# Editing a nanobody against YdaF

The target was the ribosomal N-acetyltransferase YdaF from Betaproteobacteria: MNPILLDFPDEITTKRLIIRCPRSGDGLAMHEAKTESIQQLRQFPASLPWAMHEPTADDAEIFCRQSHADFMSRSNLNMLVFLKETGQFVGASGLHRIDWEIPKFEIGYWCRTSLHGHGLITEAVSALSQFAFEHLKAKRLEIIADDLNTASWRVAEKAGFELEGILKNERSDPDGTLRNTRIYARTA

The starting nanobody, numbered sequentially along its chain, was: QVQLVETGGGLVQPGGSLRLSCTASGYTFDNYIDNWVRQAPGKGLEWLSGINLDGRTIYYVDSVKGRFTISRDNAKNTLYLQMNSLQPDDTAVYFCARSENLRFMLFQRVYWGQGTQVTVSS

Modelled complex:
């Protein structure tokens, strides 16, 4: 089936969260969260080069509008995470590197620094995983992370992903430092 | 897959100019950001500038705004950095990097060049 004909929700509600497709006007909240979080996001330049740019509000709004278009075309399913009670922007999570023939998805995520330590991103990743299995008929979900990014791959483990391997010397920083990559998956 | 090769580094006096080039070959992603990054002796990496595929979104760190200009020539698959008003603290190895434009990914593929030395000295 062509995935543009596949009907599924563009919003997920959890105990504490609304996780939804980006839309016009979301850029300011995302910009503020990224600006707050930029130093922490830059800890892993080989894995997170998108955090190395100086953020602007226009870039965040362009991203939100482009991500909305990508969601509708089924090429990439970015979603934004908000606190249900207050509407506060928490971070983002989404389904990327999609192979609709399997189907297989990679999950990415980040949480604004001021909201770390409350299990919010684990809750979001768990809900997004269930959404992918239930609505997208996923056969495989992947989380790929730098081995040294402990906070990030612990989210994967708490969300029920199993470590399939650590790829040693899988990438190199510009100074020649070799990095290991963790591959986590859930399958149906 | 993609190979990135920087050229144009060298020795220049304070106030001088250099133009760096980064030529890409091989297969790459359909949507990406090209970047310039430098590493001064004994320092960490400093991200300088980035440009998206269509050239409409351009970033600079404050320390180079007005002195450095990033550009690209998609017909030649080449990224440029024009560096003017160079000062001794611009001395570094300069790298180009091509990254997937998939924001919010924990893991994005990045291809790095080998680097080219720029030395600014009297």
């Amino acid at each position: 089936m062509n995935p543009i004909l596949l009907d599924f929700p563009d919003e997920i509600t959890t105990k504490r969260l609304i996780i939804r497709c980006p839309r016009s006007g979301d850029g300011l909240a995302m910009h503020e969260a990224k600006t707050e979080s930029i130093q922490q996001l830059r800890q892993f330049p080989a894995s997170l080069p998108w955090a190395m740019h100086e953020p602007t509000a226009d870039d965040a709004e362009i991203f939100c509008r482009q991500s909305h278009a990508d969601f509708m075309s089924r090429s990439n399913l970015n979603m934004l995470v908000f606190l249900k009670e207050t509407g506060q922007f928490v971070g983002a999570s989404g389904l990327h590197r999609i192979d609709w023939e399997i189907p297989k998805f990679e999950i990415g995520y980040w949480c604004r620094t001021s909201l770390h330590g409350h299990g919010l991103i684990t809750e979001a990743v768990s809900a997004l995983s269930q959404f992918a299995f239930e609505h997208l008929k996923a056969k495989r979900l992947e989380i790929i992370a730098d081995d040294l990014n402990t906070a990030s791959w612990r989210v994967a483990e708490k969300a029920g992903f199993e470590l399939e391997g650590i790829l040693k010397n899988e990438r190199s920083d510009p100074d020649g430092t070799l990095r290991n990559t963790r591959i986590y998956a859930r399958t149906a | 897959q993609v190979q990135l090769v920087e050229t144009g580094g060298g020795l220049v006096q304070p106030g001088g100019s250099l133009r760096l080039s980064c030529t890409a070959s091989g297969y790459t992603f359909d949507n990406y950001i090209d970047n310039w990054v430098r590493q001064a002796p004994g320092k960490g990496l400093e991200w300088l500038s980035g440009i998206n595929l269509d050239g409409r979104t351009i970033y600079y760190v404050d320390s180079v705004k007005g002195r450095f200009t990033i550009s690209r020539d998609n017909a030649k698959n080449t990224l440029y950095l024009q560096m003017n008003s160079l000062q001794p603290d611009d001395t570094a190895v300069y790298f180009c990097a091509r990254s997937e434009n998939l924001r919010f990914m924990l893991f994005q593929r990045v291809y790095w060049g080998q680097g080219t030395q720029v030395t600014v000295s009297s």

Every structure and change in binding described here was predicted, not measured.

## L to V at position 106, F to Y at 107, R to L at 109

We began in the binder's CDR3 loop. L106 touched target Y109 and S152, F107 lay against target I144, R171 and T181, and R109 formed a salt bridge with target E170.

This candidate came out behind in the prediction. It could not be placed reliably on the target, so contacts offered no explanation.

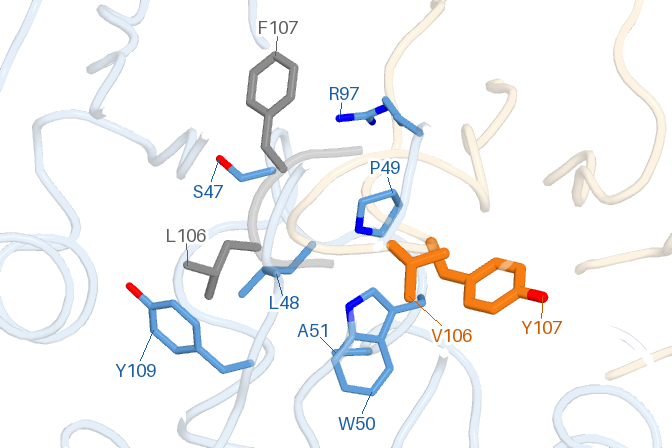
F to Y at 107 and L to V at 106, overlaid on the parent pose, with old side chains gray, new ones orange and target residues, including W50, R97 and Y109, blue. In every panel, a dashed line is a polar contact in that particular model; the text counts only contacts that most of the models share.

## T to Y at position 57

In CDR2, binder T57 had no stable partner. Tyrosine left the prediction essentially unchanged. Its ring only grazed target H53 and D59, probably too lightly to matter, and the starting design remained the parent sequence.

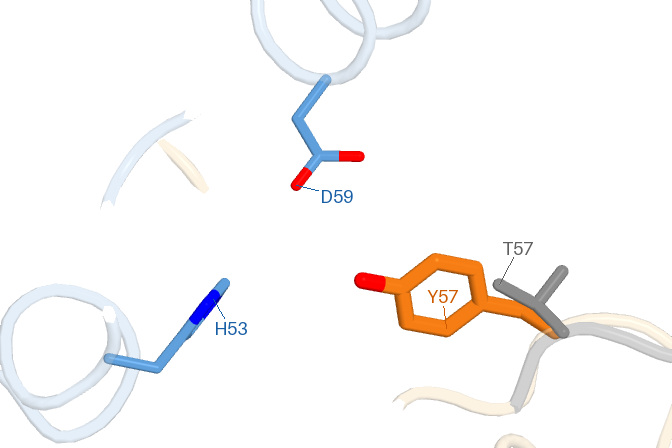
T to Y at 57 near target H53 and D59, with the parent overlaid on the new pose.

## Y to K at position 59, R to E at 103, L to A at 106

Binder Y59, in CDR2, rested on target H53. In CDR3, R103 touched target F63, and L106 met target Y109 and S152.

By the model, this candidate was more likely to bind, and it became the parent sequence. K59 formed a salt bridge with target D59, while E103 stayed against F63. A106 touched target H96 and hydrogen-bonded through its backbone to target W50. The smaller side chain may have let the loop settle differently, though no edit was tested separately.

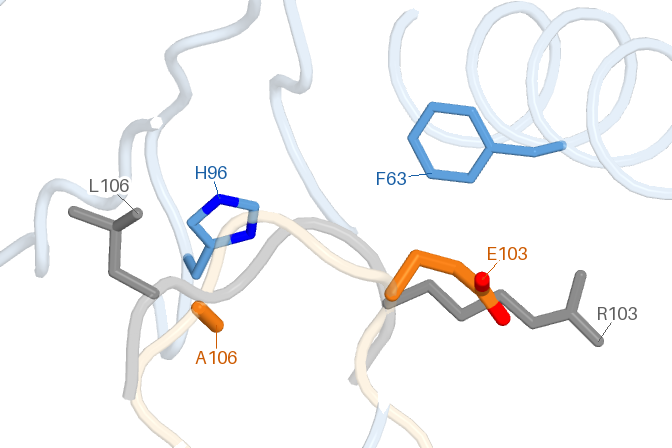
L to A at 106 and R to E at 103 near target F63 and H96, with the parent overlaid on the new pose.

## N to T at position 35, K to E at 59, E to R at 103

Binder N35, in CDR1, hydrogen-bonded to target H53. K59 paired with target D59, and E103 leaned on target F63.

The combination came out ahead in the prediction, and all three edits were carried forward. T35 made no lasting contact, while E59 hydrogen-bonded to H53 despite the nearby negative charge of D59. R103 kept F63 and added a salt bridge to target D70, a hydrogen bond to target Q66 and backbone hydrogen bonds to target N76 and N78. Arginine's reach and charge plausibly suited this patch, but the gain belonged to the edits together.

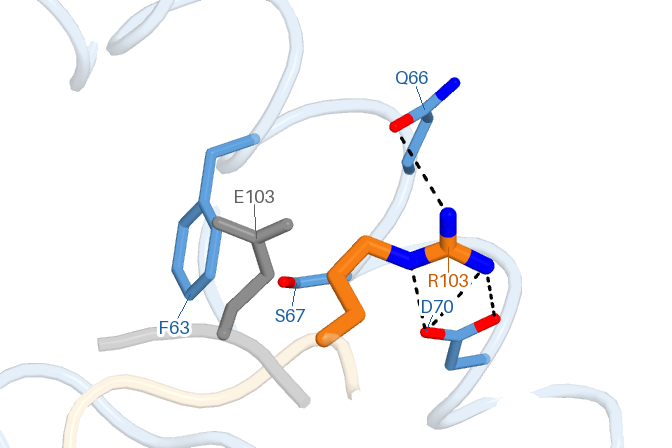
E to R at 103, with target F63, Q66, S67 and D70.

## F to P at position 107

Binder F107 sat against target S47, I144, R171 and T181, its backbone hydrogen-bonded to target R97.

Proline made binding more likely, by the model, and joined the parent sequence. It kept I144 and the R97 bond and touched target L48, while binder R109 gained a hydrogen bond to the backbone of target E170. Proline restricts backbone motion, so it may have held CDR3 in a shape that fitted.

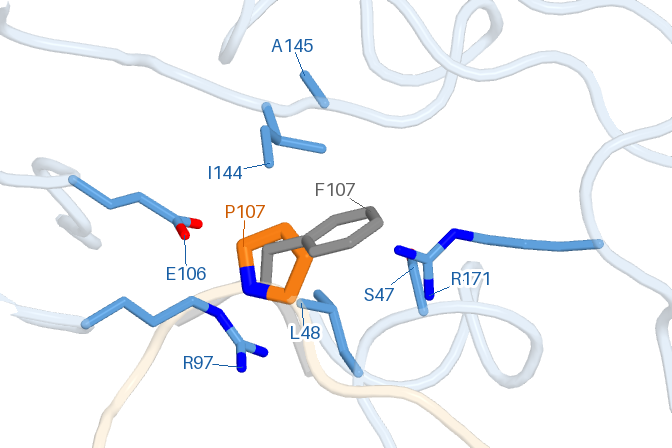
F to P at 107, with target S47, L48, R97, I144 and R171.

## S to R at position 99, P to L at 107, R to A at 109

Within CDR3, S99 touched target P49, P107 met target L48 and I144, and R109 bonded to target E170.

The prediction put this candidate far behind, without a dependable pose. Crowding at 99, a looser loop or the missing salt bridge could each have contributed.

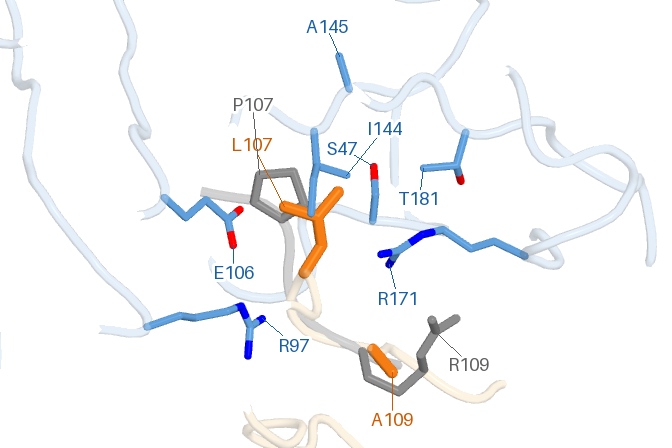
P to L at 107 and R to A at 109, overlaid on the parent pose near target R97, I144 and R171.

## E to K at position 59

Back in CDR2, binder E59 hydrogen-bonded to target H53 and sat near the like-charged target D59.

Lysine came out about level in the prediction and was not kept. It gained a salt bridge to D59 but gave up the H53 bond, perhaps an even trade. That suggested the earlier gain involving E59 owed more to position 35 or 103.

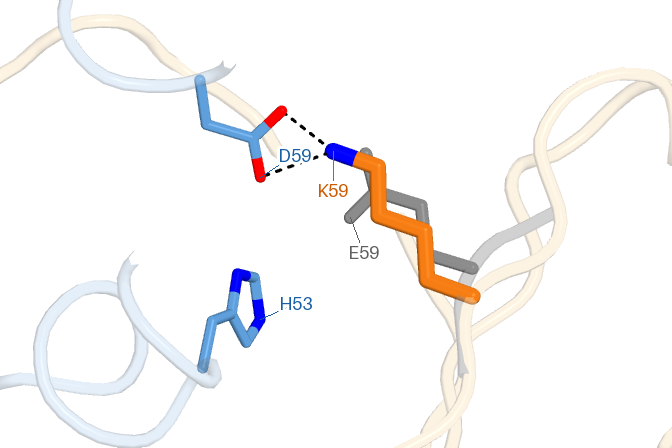
E to K at 59, with target H53 and D59.

## E to G at position 100, F to Y at 104, V to W at 110

In CDR3, E100 formed a salt bridge with target R97, F104 lay on target H96 and R97, and V110 touched target A46 and P49.

This candidate was far less likely to bind, by the model, and its placement was uncertain. Glycine removed a charge and tryptophan added considerable bulk, but we could not single out a cause.

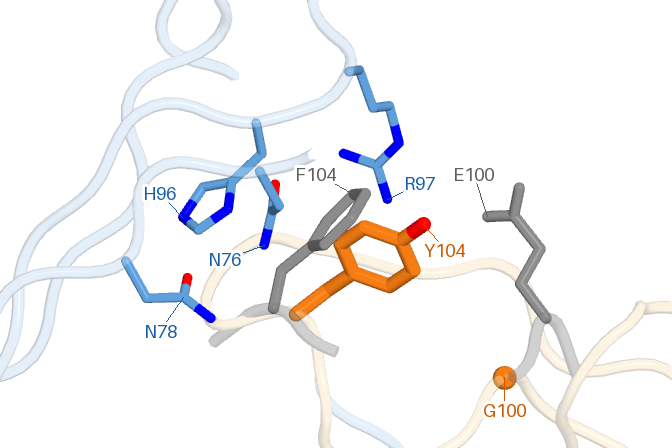
F to Y at 104 and E to G at 100, with target N76, N78, H96 and R97.

## R to T at position 56

Binder R56, in CDR2, had no consistent contact with the target. The prediction hardly moved with threonine, and the parent sequence stood. T56 found no partner either, suggesting that this position lay outside the interface.

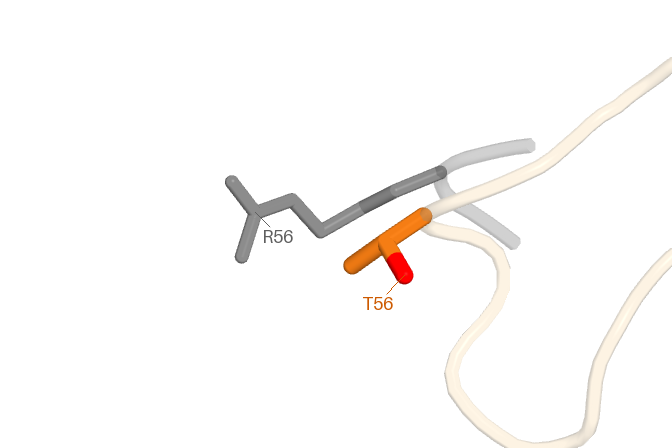
R to T at 56, with no target residue close enough to draw.

## M to W at position 105, A to I at 106, R to H at 109

Binder M105 nestled among target M30, W50, F63 and W110. A106 contacted target W50 and H96, and R109 paired with target E170.

Together, these edits fell far behind in the prediction. W105 reached additional target residues, including L80 and A92, and I106 added target R97 and E106, but H109 only brushed E170 and its surroundings. Extra packing apparently could not offset the lost salt bridge or possible strain from larger side chains.

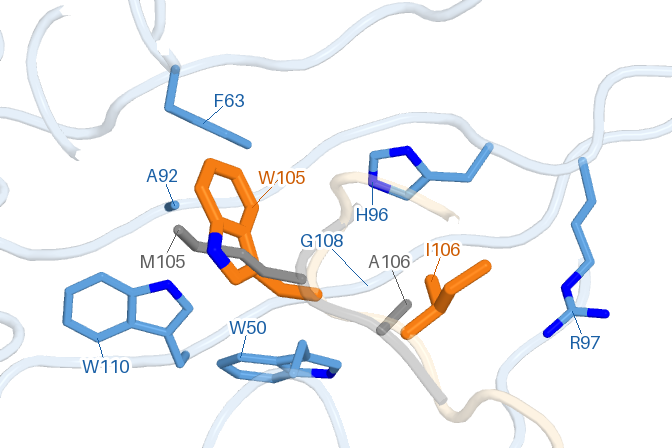
M to W at 105 and A to I at 106, with target W50, F63, A92, H96, R97 and W110.

## R to G at position 109

Binder R109 held target E170 by both side chain and backbone, although it also sat near the positive target R171.

With glycine alone, binding was far less likely, by the model, and no trustworthy pose emerged. Losing the E170 interactions, perhaps with added flexibility, probably outweighed any relief from repulsion. This fitted the setbacks of the candidates carrying leucine, alanine or histidine here.

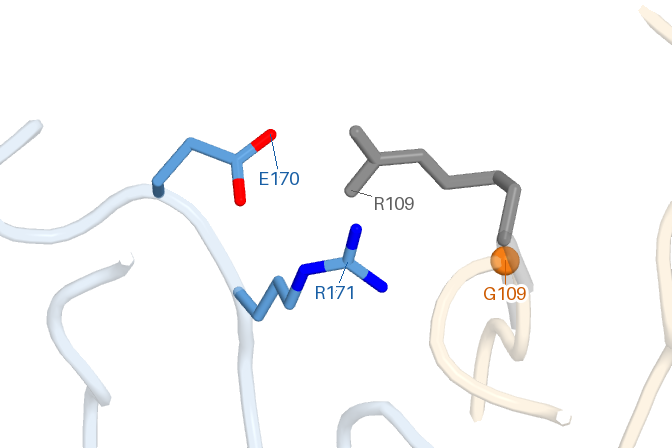
R to G at 109, overlaid on the parent pose near target E170 and R171.

## R to E at position 103, M to A at 105, A to P at 106

Binder R103 bonded to target Q66 and D70, M105 occupied the hydrophobic patch around target W50, and A106 made a backbone hydrogen bond to W50.

The candidate landed far behind in the prediction, with no reliable structure to inspect. Glutamate might have repelled D70, alanine might have left a gap, and proline might have disrupted the backbone bond.

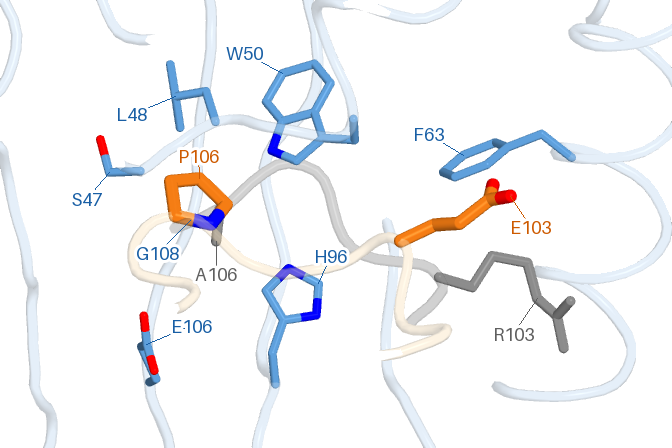
R to E at 103 and A to P at 106, overlaid on the parent pose near target W50, F63 and H96.

## R to E at position 103, M to A at 105, P to F at 107

Again, binder R103 engaged target Q66 and D70, and M105 the hydrophobic patch. P107 touched target L48 and I144.

By the model, this candidate was much less likely to bind. E103 retained only target F63. A105 touched target A92 and made backbone bonds but lost methionine's aromatic partners, while binder F104 left target H96 and R97 for M30, K34 and W50. F107 regained its earlier contacts. Reversing the proline edit probably cost something, as might the lost D70 salt bridge and the rearranged packing.

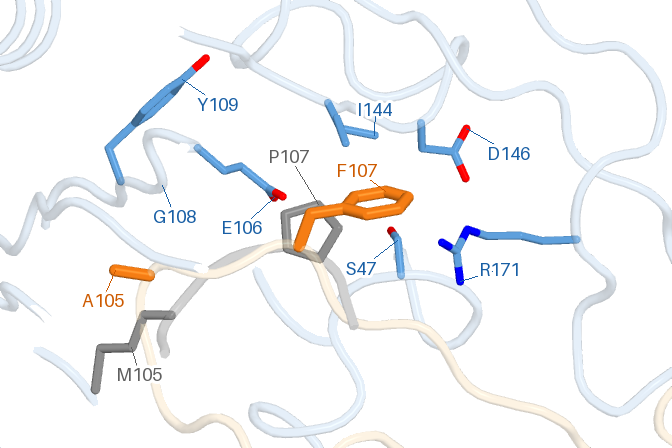
P to F at 107 and M to A at 105, with target S47, Y109, I144 and R171.

## F to I at position 104

Binder F104 rested against target H96 and R97. Isoleucine was about as likely to bind, by the model, and was not adopted. It kept H96, while neighboring binder M105 gained backbone bonds to target H96 and Y109 and a little packing was lost elsewhere. An aromatic ring seemed dispensable here.

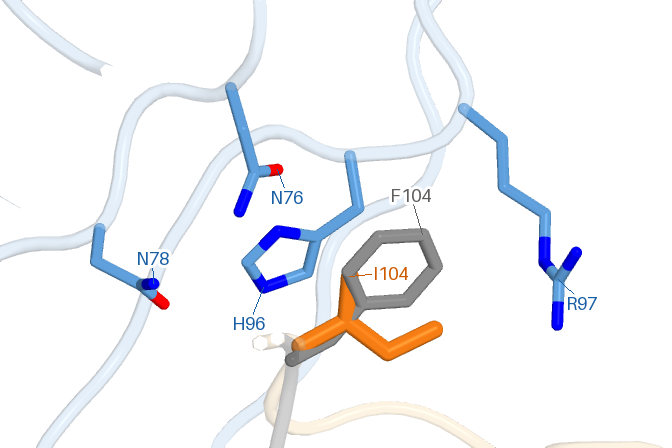
F to I at 104, with target N76, N78, H96 and R97.

## A to K at position 106

Binder A106 tucked against target H96, its backbone bonded to target W50. Lysine came out far behind in the prediction and yielded no convincing pose. A long, charged side chain probably lacked room, consistent with the gain when alanine replaced leucine alongside other edits.

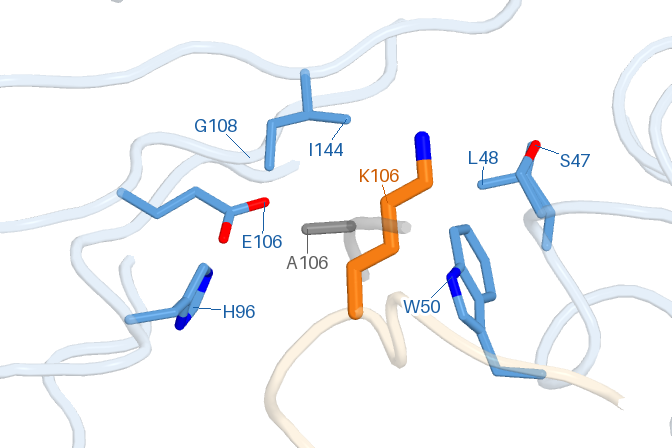
A to K at 106, overlaid on the parent pose near target W50, H96, E106 and I144.

## R to L at position 103

Binder R103 lay along target F63 and Q66, hydrogen-bonded to Q66 and paired with target D70.

Leucine made binding less likely, by the model. It touched target F63, Q66 and S67 and preserved the backbone bonds to target N76 and N78, but lost the side-chain hydrogen bond and salt bridge. Arginine's charged tip therefore seemed to contribute beyond packing alone.

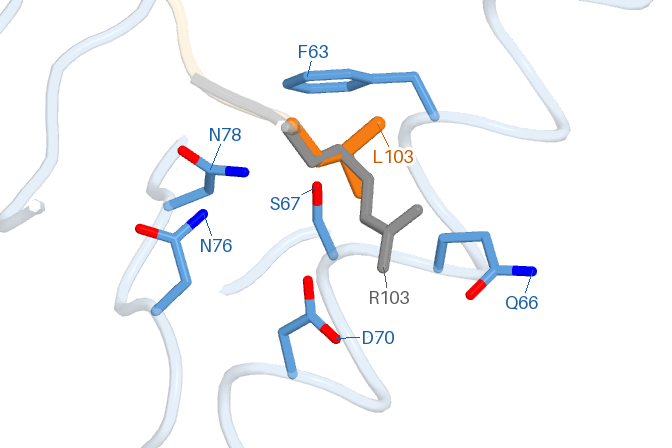
R to L at 103, with target F63, Q66, S67, D70, N76 and N78.

## V to Q at position 110

Near the end of CDR3, V110 sat on target A46 and P49. Glutamine put the candidate far behind in the prediction. Q110 kept only P49, and other contacts disappeared, including the hydrogen bond from binder W112 to the backbone of target P45. A longer, polar side chain probably suited this small nonpolar surface poorly.

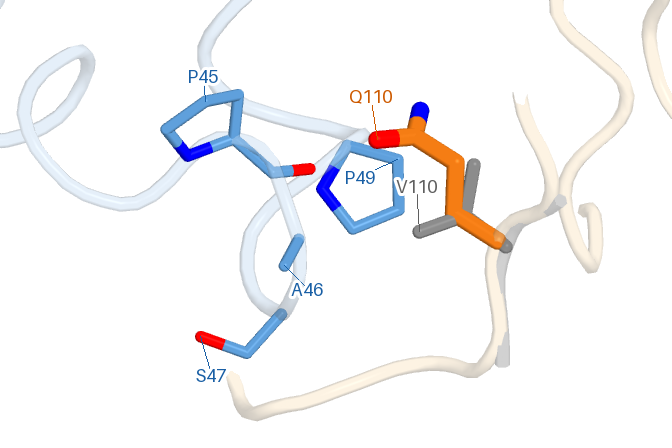
V to Q at 110, with target P45, A46, S47 and P49.

## The resulting design and what YdaF asked of a binder

The best design overall was the candidate that introduced F to P at position 107. It also carried N to T at 35, Y to E at 59 and L to A at 106, with arginine restored at 103. By the model, it was far more likely to bind than the start, and its interface was confidently predicted.

Its sequence was: QVQLVETGGGLVQPGGSLRLSCTASGYTFDNYIDTWVRQAPGKGLEWLSGINLDGRTIEYVDSVKGRFTISRDNAKNTLYLQMNSLQPDDTAVYFCARSENLRFMAPQRVYWGQGTQVTVSS

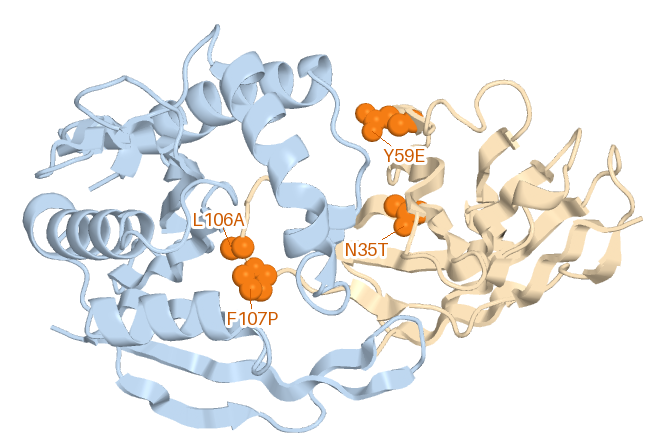
The whole final complex, with the target pale blue, the binder pale orange and side chains differing from the start as orange spheres.

So what did the predictions favor? CDR3 carried most of the interface. They favored arginine at binder positions 103 and 109, facing target D70 and E170, with a small alanine at 106, proline at 107 and a compact, nonpolar valine at 110. Methionine at 105 and glutamate at 100 looked well matched to the hydrophobic patch and target R97 respectively, although neither was edited alone. Binder Q108 and framework residues L45, W47, V61, F95 and W112 also made contacts but were never varied.

There was more freedom at binder positions 56, 57 and 59, and 104 accepted isoleucine as well as phenylalanine. The predictions argued against removing either arginine at 103 or 109, putting a long, charged side chain at 106, or placing a larger polar one at 110.